Biochemist: A tryptophan lies at the centre of this site on the target, a STAS/SEC14 domain-containing protein. The target sequence is: MKISTTQKRLEELSEIKYEVHIGKSSEVNYLEIMVLKFMGVYGFGSTGNSDAIFMRAIGEAVLEAWEPGALIIDLSELSYEWGDQLEYVFGMGSYKYRDMPFPIALIVGDKSEEAIRTLLVGIKSTKGLNEIGWVFKEISDAWNYIETKLKEYDSQKLL

The starting nanobody, numbered sequentially rather than by an antibody scheme, is: QVQLQESGGGLVQAGGSLTLSCAVSGLIRRILVNGWFRQAPGKEREFVAAITVFNGDTYYTDSVKGRFTISRDNAKNTVFLQMNSLKPEDTAVYYCAALERYQLELLDKPEEYNYWGQGTQVTVSS

In silico complex, binder last:
Amino acid sequence: MKISTTQKRLEELSEIKYEVHIGKSSEVNYLEIMVLKFMGVYGFGSTGNSDAIFMRAIGEAVLEAWEPGALIIDLSELSYEWGDQLEYVFGMGSYKYRDMPFPIALIVGDKSEEAIRTLLVGIKSTKGLNEIGWVFKEISDAWNYIETKLKEYDSQKLL
Amino acid sequence: QVQLQESGGGLVQAGGSLTLSCAVSGLIRRILVNGWFRQAPGKEREFVAAITVFNGDTYYTDSVKGRFTISRDNAKNTVFLQMNSLKPEDTAVYYCAALERYQLELLDKPEEYNYWGQGTQVTVSS
């Protein structure tokens, strides 16, 4: 029996870039809010599956590294047209934060807005993004949503 | 690959309360929604409630709003349905389900759910 291995790097999965920004919650001042931004082009259909794997893997890693109390996923500079596997990205942190609430919000941009709407509400739906309670077009609205959720959970002694 | 097991069903008098549990196991990383459905004899399976895994948002059919509460214990991968103010028309087999999609139009559509439990009987006597 011969043992054969091939070297792998995470960057082989995607050309998407990311940035991590961290700020302090004003409502729950011992917690931090992470903004995880993805930039580039998400592949069309199944060619984007490796992008989703990369984005989820990066998300889990940065959540482990900095352990924020909440997350904003910023897709405002991501081009996204179609692909079911993007939903997989929204599950990041679910295992790590399994013992506590971990609110997540999403920011969409001009090159992702309609595709995200149809992904989350349905291609036949006439419902807008405003009917998805955790998806926003502006960082300020996403931040306010997160602060509201953190305040609610803190008042319930869940944090 | 994903297994769901309901428990907590039984006989209860009208106006009473009951809590259903659903243990979720297996390859659960792709599950985004957990749901409860019910089926009375001679009727089609109907949506009761759903909860999202990551934000805990909840959705209910109109006939149970204010009486039923869906919740999830993420640490134990267990979904609950707290049923209060039970009525004879709540009598049904209750099914736990899991969905690998997060799409609002699919939450109440049993044909879209990927995994199902075996069901637990709830009987509400008058």

How do they meet?

Structural biologist: All the structures and binding changes here are computed, and none is confirmed by measurement. That tryptophan, W134, is touched by the binder's F54 in CDR2 and Y102 in CDR3. The binder's R101 forms a salt bridge with target E87, while framework residues N74 and A75 lie against target R98.

Biochemist: Is I31L with D57A an upgrade?

Structural biologist: Yes, a predicted upgrade, and it becomes the baseline. In CDR2, D57 only grazes target W134, whereas alanine packs against it. Nearby, the binder's Y59 gains hydrogen bonds to W134 and the target's I132 backbone. Position 31 makes no stable contact either way, and its CDR1 neighbours lose some. Removing a charge beside the tryptophan plausibly helps, but neither substitution is isolated.

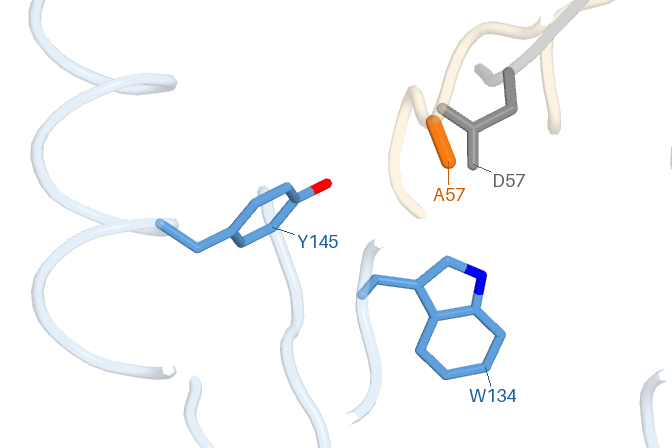
D57A near target W134 and Y145, with the old side chain gray, the new one orange and target residues blue. Here and below, any dashes link polar atoms that lie close in one sampled model; only those that persist from model to model count as bonds in the text.

Biochemist: Are F54L, N55Q, G56V and E105Q together likely to strengthen binding?

Structural biologist: No, they probably weaken it greatly, and no reliable pose emerges. In the baseline, F54 packs on target W134, N55 hydrogen-bonds to the target's I104 backbone, and E105 in CDR3 pairs with target K127. This design removes a ring, lengthens an amide, restricts a flexible glycine and cancels a charge, so the blame can't be assigned.

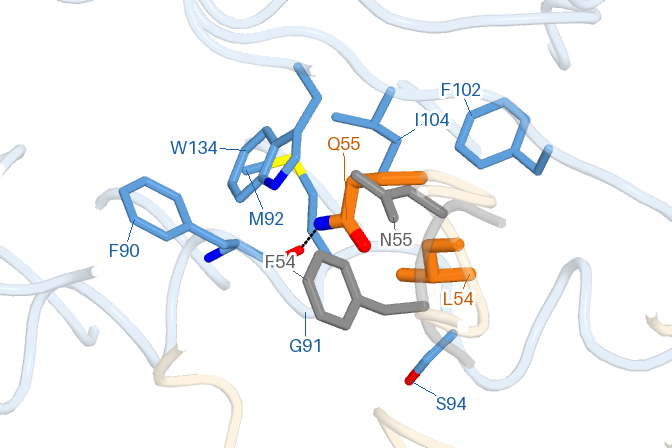
F54L and N55Q near target F90, I104 and W134.

Biochemist: I need a design at least as good as the baseline. Does Y59L clear that bar?

Structural biologist: No, it is predicted to fall far short, with no dependable binding mode. Y59 packs on target I132 and hydrogen-bonds to both its backbone and W134. Leucine is hydrophobic but has neither the reach nor the hydroxyl, which suggests that a greasy side chain alone is insufficient here.

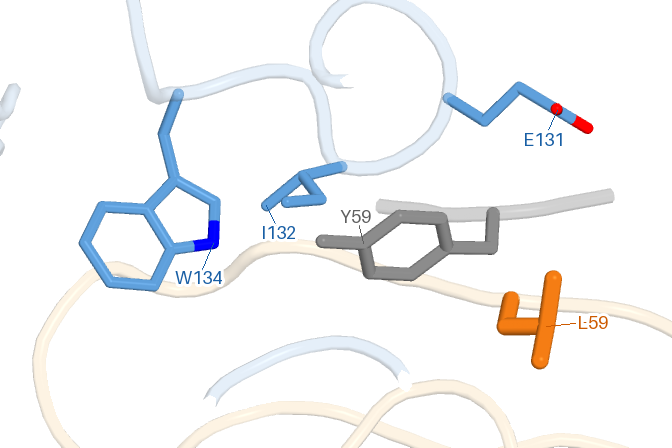
Y59L beside target E131, I132 and W134.

Biochemist: Do F54R, Y59R, Y102I and L104F reduce the binder's hold?

Structural biologist: Yes, the predicted hold is greatly reduced, and the binder can't be placed with confidence. All three aromatic residues that meet target W134 are replaced, two by charged arginines. L104, which fits against target V121, K127, E131 and I132, also becomes bulkier. Any of these could be damaging.

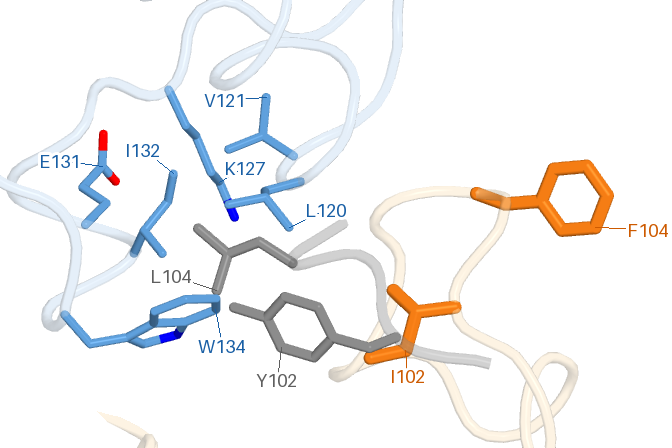
L104F and Y102I, laid onto the baseline's pose, near target L120, V121, I132 and W134.

Biochemist: Is the combination of F54T, G56D, Y59W and Q103Y an upgrade?

Structural biologist: No, a large predicted downgrade, without a trustworthy pose. G56 and Q103 only skim the target in the baseline. Threonine gives up the ring that F54 sets against target W134, and tryptophan at 59 stays aromatic but lacks tyrosine's hydroxyl. I suspect those two, though the four substitutions can't be separated.

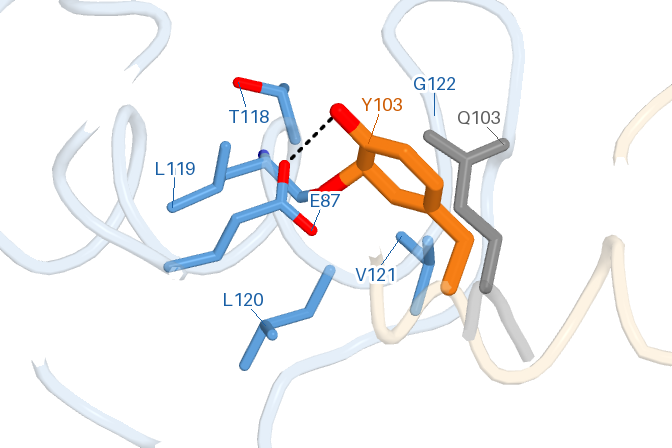
Q103Y beside target E87 and the stretch from T118 to G122.

Biochemist: Is A57S likely to strengthen binding?

Structural biologist: No, it probably weakens it sharply, and the pose becomes uncertain. Alanine's methyl rests on target W134, and a hydroxyl there may be costly to bury without a partner. Still, the starting design docks with aspartate at this position, so the contacts don't explain the size of the drop.

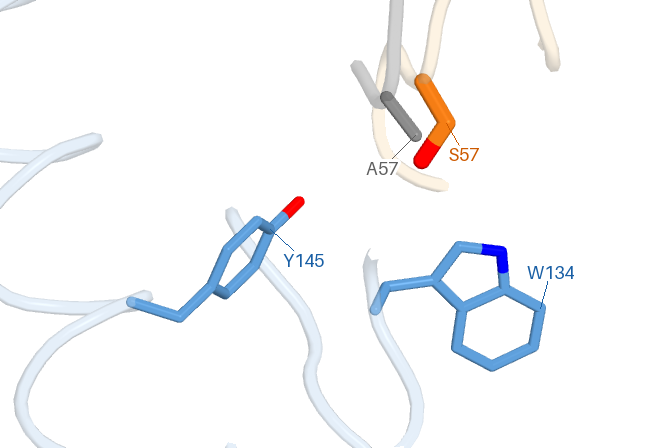
A57S beside target W134 and Y145.

Biochemist: Does Y102L with L104F at least match the baseline?

Structural biologist: No, the prediction puts it far below, with no convincing complex. Y102 packs against target L120 and W134, while L104 combines side-chain packing with a backbone hydrogen bond to L120. Moving the ring from 102 to 104 keeps both positions hydrophobic, so shape presumably matters at one or both.

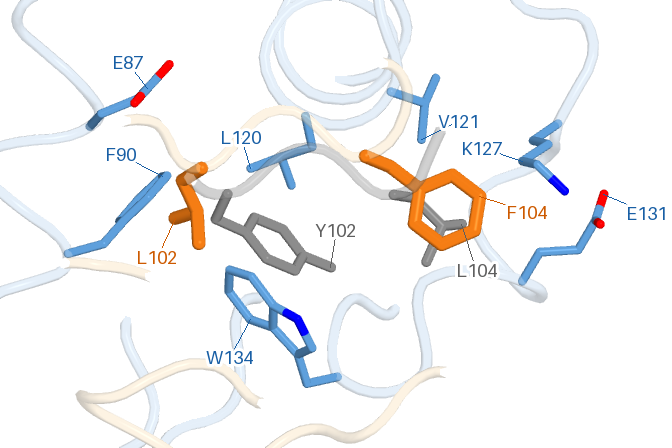
L104F and Y102L near target L120, V121, K127 and W134.

Biochemist: Does N55P loosen the hold?

Structural biologist: Yes, the modelled hold is much looser, and no clear pose remains. N55 packs on I104, in a target strand, and hydrogen-bonds to its backbone. Proline has no polar side chain to offer and constrains the loop, so it may both remove that bond and distort CDR2.

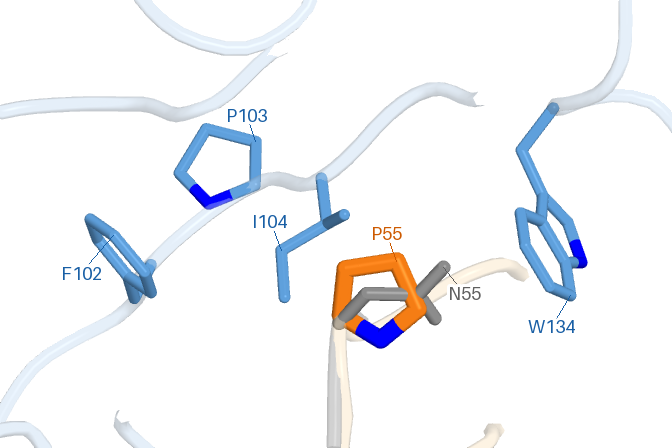
N55P, laid onto the baseline's pose, near target F102, P103, I104 and W134.

Biochemist: Is Y59V with E105N an upgrade?

Structural biologist: No, it is a large computed downgrade, leaving the docking unresolved. Valine can't make Y59's hydrogen bonds to target I132 and W134, and asparagine can't make E105's salt bridge to target K127. Since Y59L alone is so damaging, position 59 might account for the whole result.

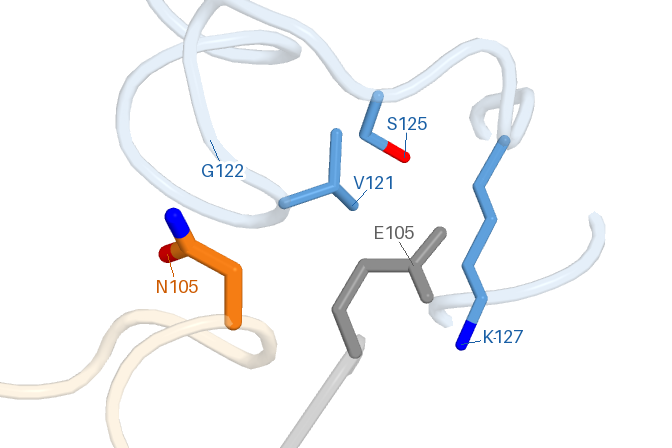
E105N beside target V121, G122, S125 and K127.

Biochemist: Is Y102F likely to strengthen binding?

Structural biologist: Yes, likely, and it becomes the baseline. Phenylalanine keeps the packing against target L120 and W134, and the binder's L32 regains contact with target E87. Only the hydroxyl is removed, so I infer that this hydrophobic spot suits a bare ring better.

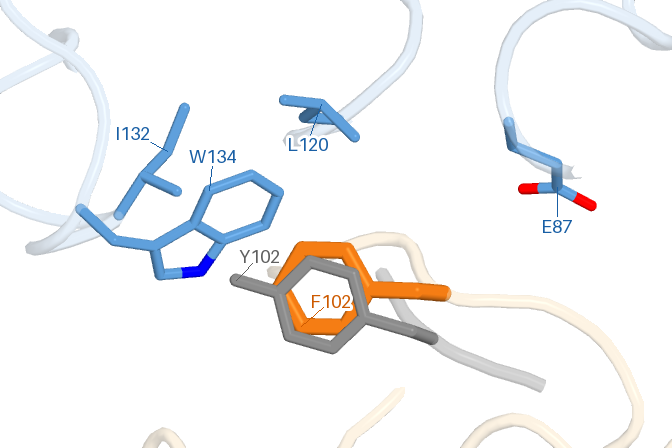
Y102F among target E87, L120, I132 and W134.

Biochemist: Does L32G with E105D meet the standard of that baseline?

Structural biologist: Yes, it is predicted to surpass it, and both are carried forward. The shorter aspartate retains the salt bridge to target K127, the hydrogen bond to S125 and the backbone bond to V121. Glycine gives up L32's contact with target E87, but the binder's L31 now packs there, R29 forms a salt bridge to it, and R30 reaches target G91. Q103 loses some contact. CDR1 may be settling differently, but the credit can't be divided.

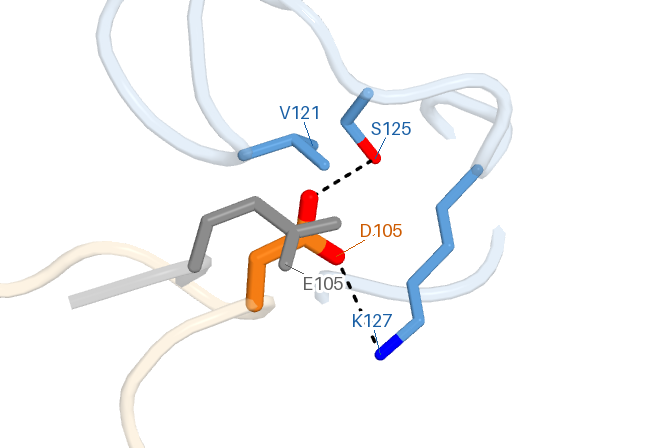
E105D beside target V121, S125 and K127.

Biochemist: Does T52V weaken the hold?

Structural biologist: No, the predicted hold becomes firmer, making this the baseline. Neither residue at this CDR2 position touches the target consistently, and the binder's F102 actually loses contact with target I132. The contacts don't explain the gain, though swapping a hydroxyl for a methyl might improve the loop's own packing.

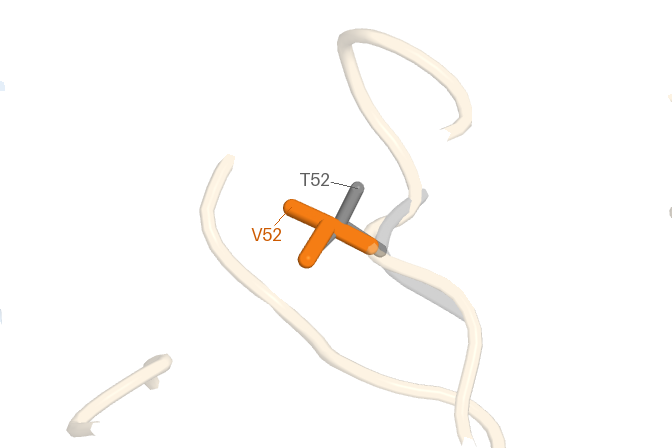
T52V, with no target residue close enough to be drawn.

Biochemist: Is Q103V an upgrade?

Structural biologist: No, more of a predicted sidegrade, so the baseline stays. Glutamine brushes the target from L119 to G122, while valine packs on V121. That small hydrophobic contact apparently adds no net benefit.

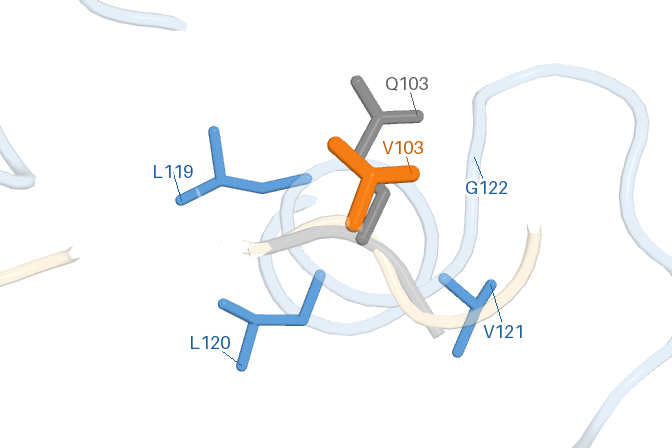
Q103V beside target L119, L120, V121 and G122.

Biochemist: Is G56F likely to strengthen binding?

Structural biologist: No, it is probably neutral, and it isn't kept. Glycine makes only glancing contact with target K149 and Y153. The new ring packs on the target's P101 and F102, but the binder's D105 loses its packing on target K127. There is apparently room for bulk here, without a reward for it.

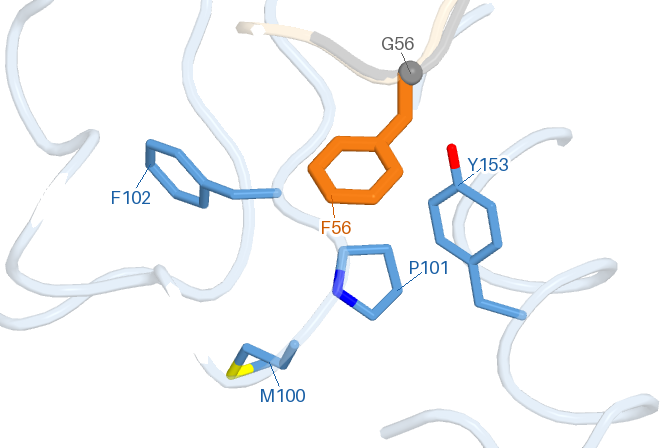
G56F near target M100, P101, F102 and Y153.

Biochemist: Does L31M with Y59L clear the bar set by the baseline?

Structural biologist: No, it is predicted to fall short, although it still docks. Methionine packs on target E87 and F90 just as L31 does. Leucine at 59 loses tyrosine's contacts with target I132 and W134. The binder's F102 picks up I132, while R29 loses its salt bridge to target E87. Y59L is the likelier cause, given its effect alone.

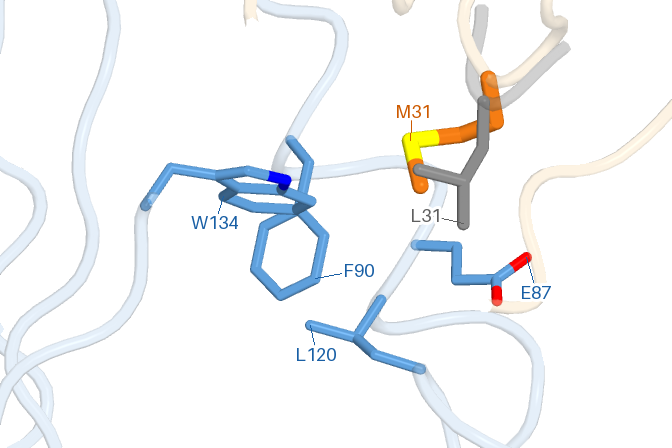
L31M near target E87, F90, L120 and W134.

Biochemist: Do R29Y, R30S, N34D and Q103V reduce the hold?

Structural biologist: No, the computed hold is firmer, and all four join the baseline. Yet contacts are lost: R29's salt bridge to target E87, R30's hydrogen bond to target S94, and L31's packing on target F90. Y29 and D34 make no lasting contact, and S30 and V103 touch only lightly. R30 sits near the target's R56, so serine may relieve charge repulsion. Q103V alone is predicted to be neutral, which points toward CDR1 without singling out a substitution.

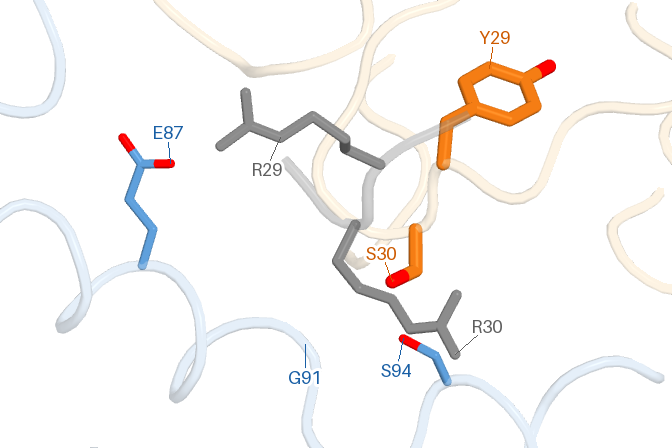
R30S and R29Y near target E87, G91 and S94.

Biochemist: Are L31G, Y59P, F102R and L104P together an upgrade?

Structural biologist: No, a large predicted downgrade, with no credible pose. Glycine removes L31's packing on target E87, and Y59's hydrogen-bonding side chain goes too. Arginine brings a charge to where F102 meets target L120, I132 and W134. Proline at 104 lacks a backbone NH, which could break the bond to target L120. Each is a plausible cause.

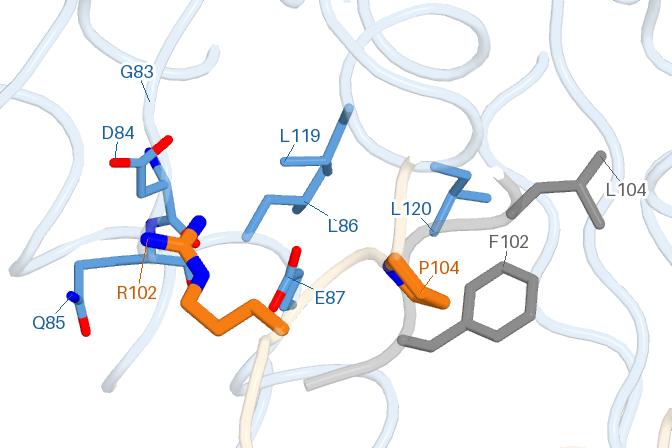
F102R and L104P, laid onto the baseline's pose, near target D84, E87, L119 and L120.

Biochemist: Which design comes out best overall?

Structural biologist: The one carrying R29Y, R30S, I31L, L32G, N34D, T52V, D57A, Y102F, Q103V and E105D. It is predicted to bind far better than the starting nanobody, with a confidently modelled interface. Its sequence is: QVQLQESGGGLVQAGGSLTLSCAVSGLIYSLGVDGWFRQAPGKEREFVAAIVVFNGATYYTDSVKGRFTISRDNAKNTVFLQMNSLKPEDTAVYYCAALERFVLDLLDKPEEYNYWGQGTQVTVSS

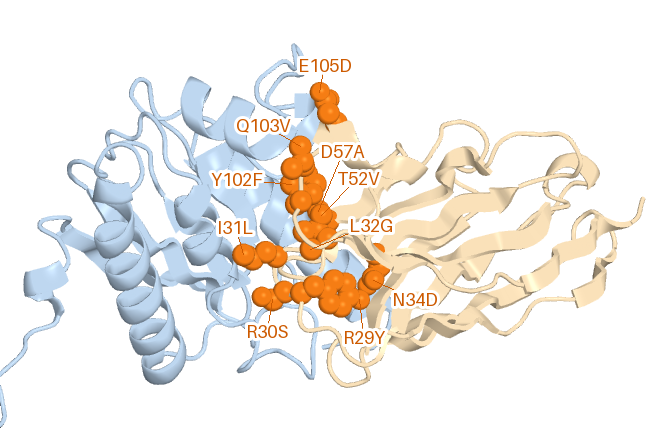
The whole final complex, with the target pale blue, the binder pale orange and side chains that differ from the start as orange spheres.

Biochemist: So what does this target want from a binder?

Structural biologist: The predictions favor nonpolar packing around target W134, from phenylalanines at binder positions 54 and 102 and alanine at 57. They favor hydrogen-bonding side chains beside that patch, with Y59 reaching target I132 and W134, and N55 reaching the target's I104 backbone. In CDR3, the best design pairs R101 with target E87, fits L104 against target V121 and I132, and sets an acidic residue at 105 against target K127. L31 and the framework's N74 and A75 complete the interface, while 56 and 103 tolerate some variation.

The evidence for 54, 104 and 105 comes only from combined substitutions, and 101, 74 and 75 are never varied. The clearest predicted things to avoid are leucine at 59, proline at 55 and serine at 57. More tentatively, avoid losing the ring at 102, putting a ring or proline at 104, or placing a positive charge near target R56.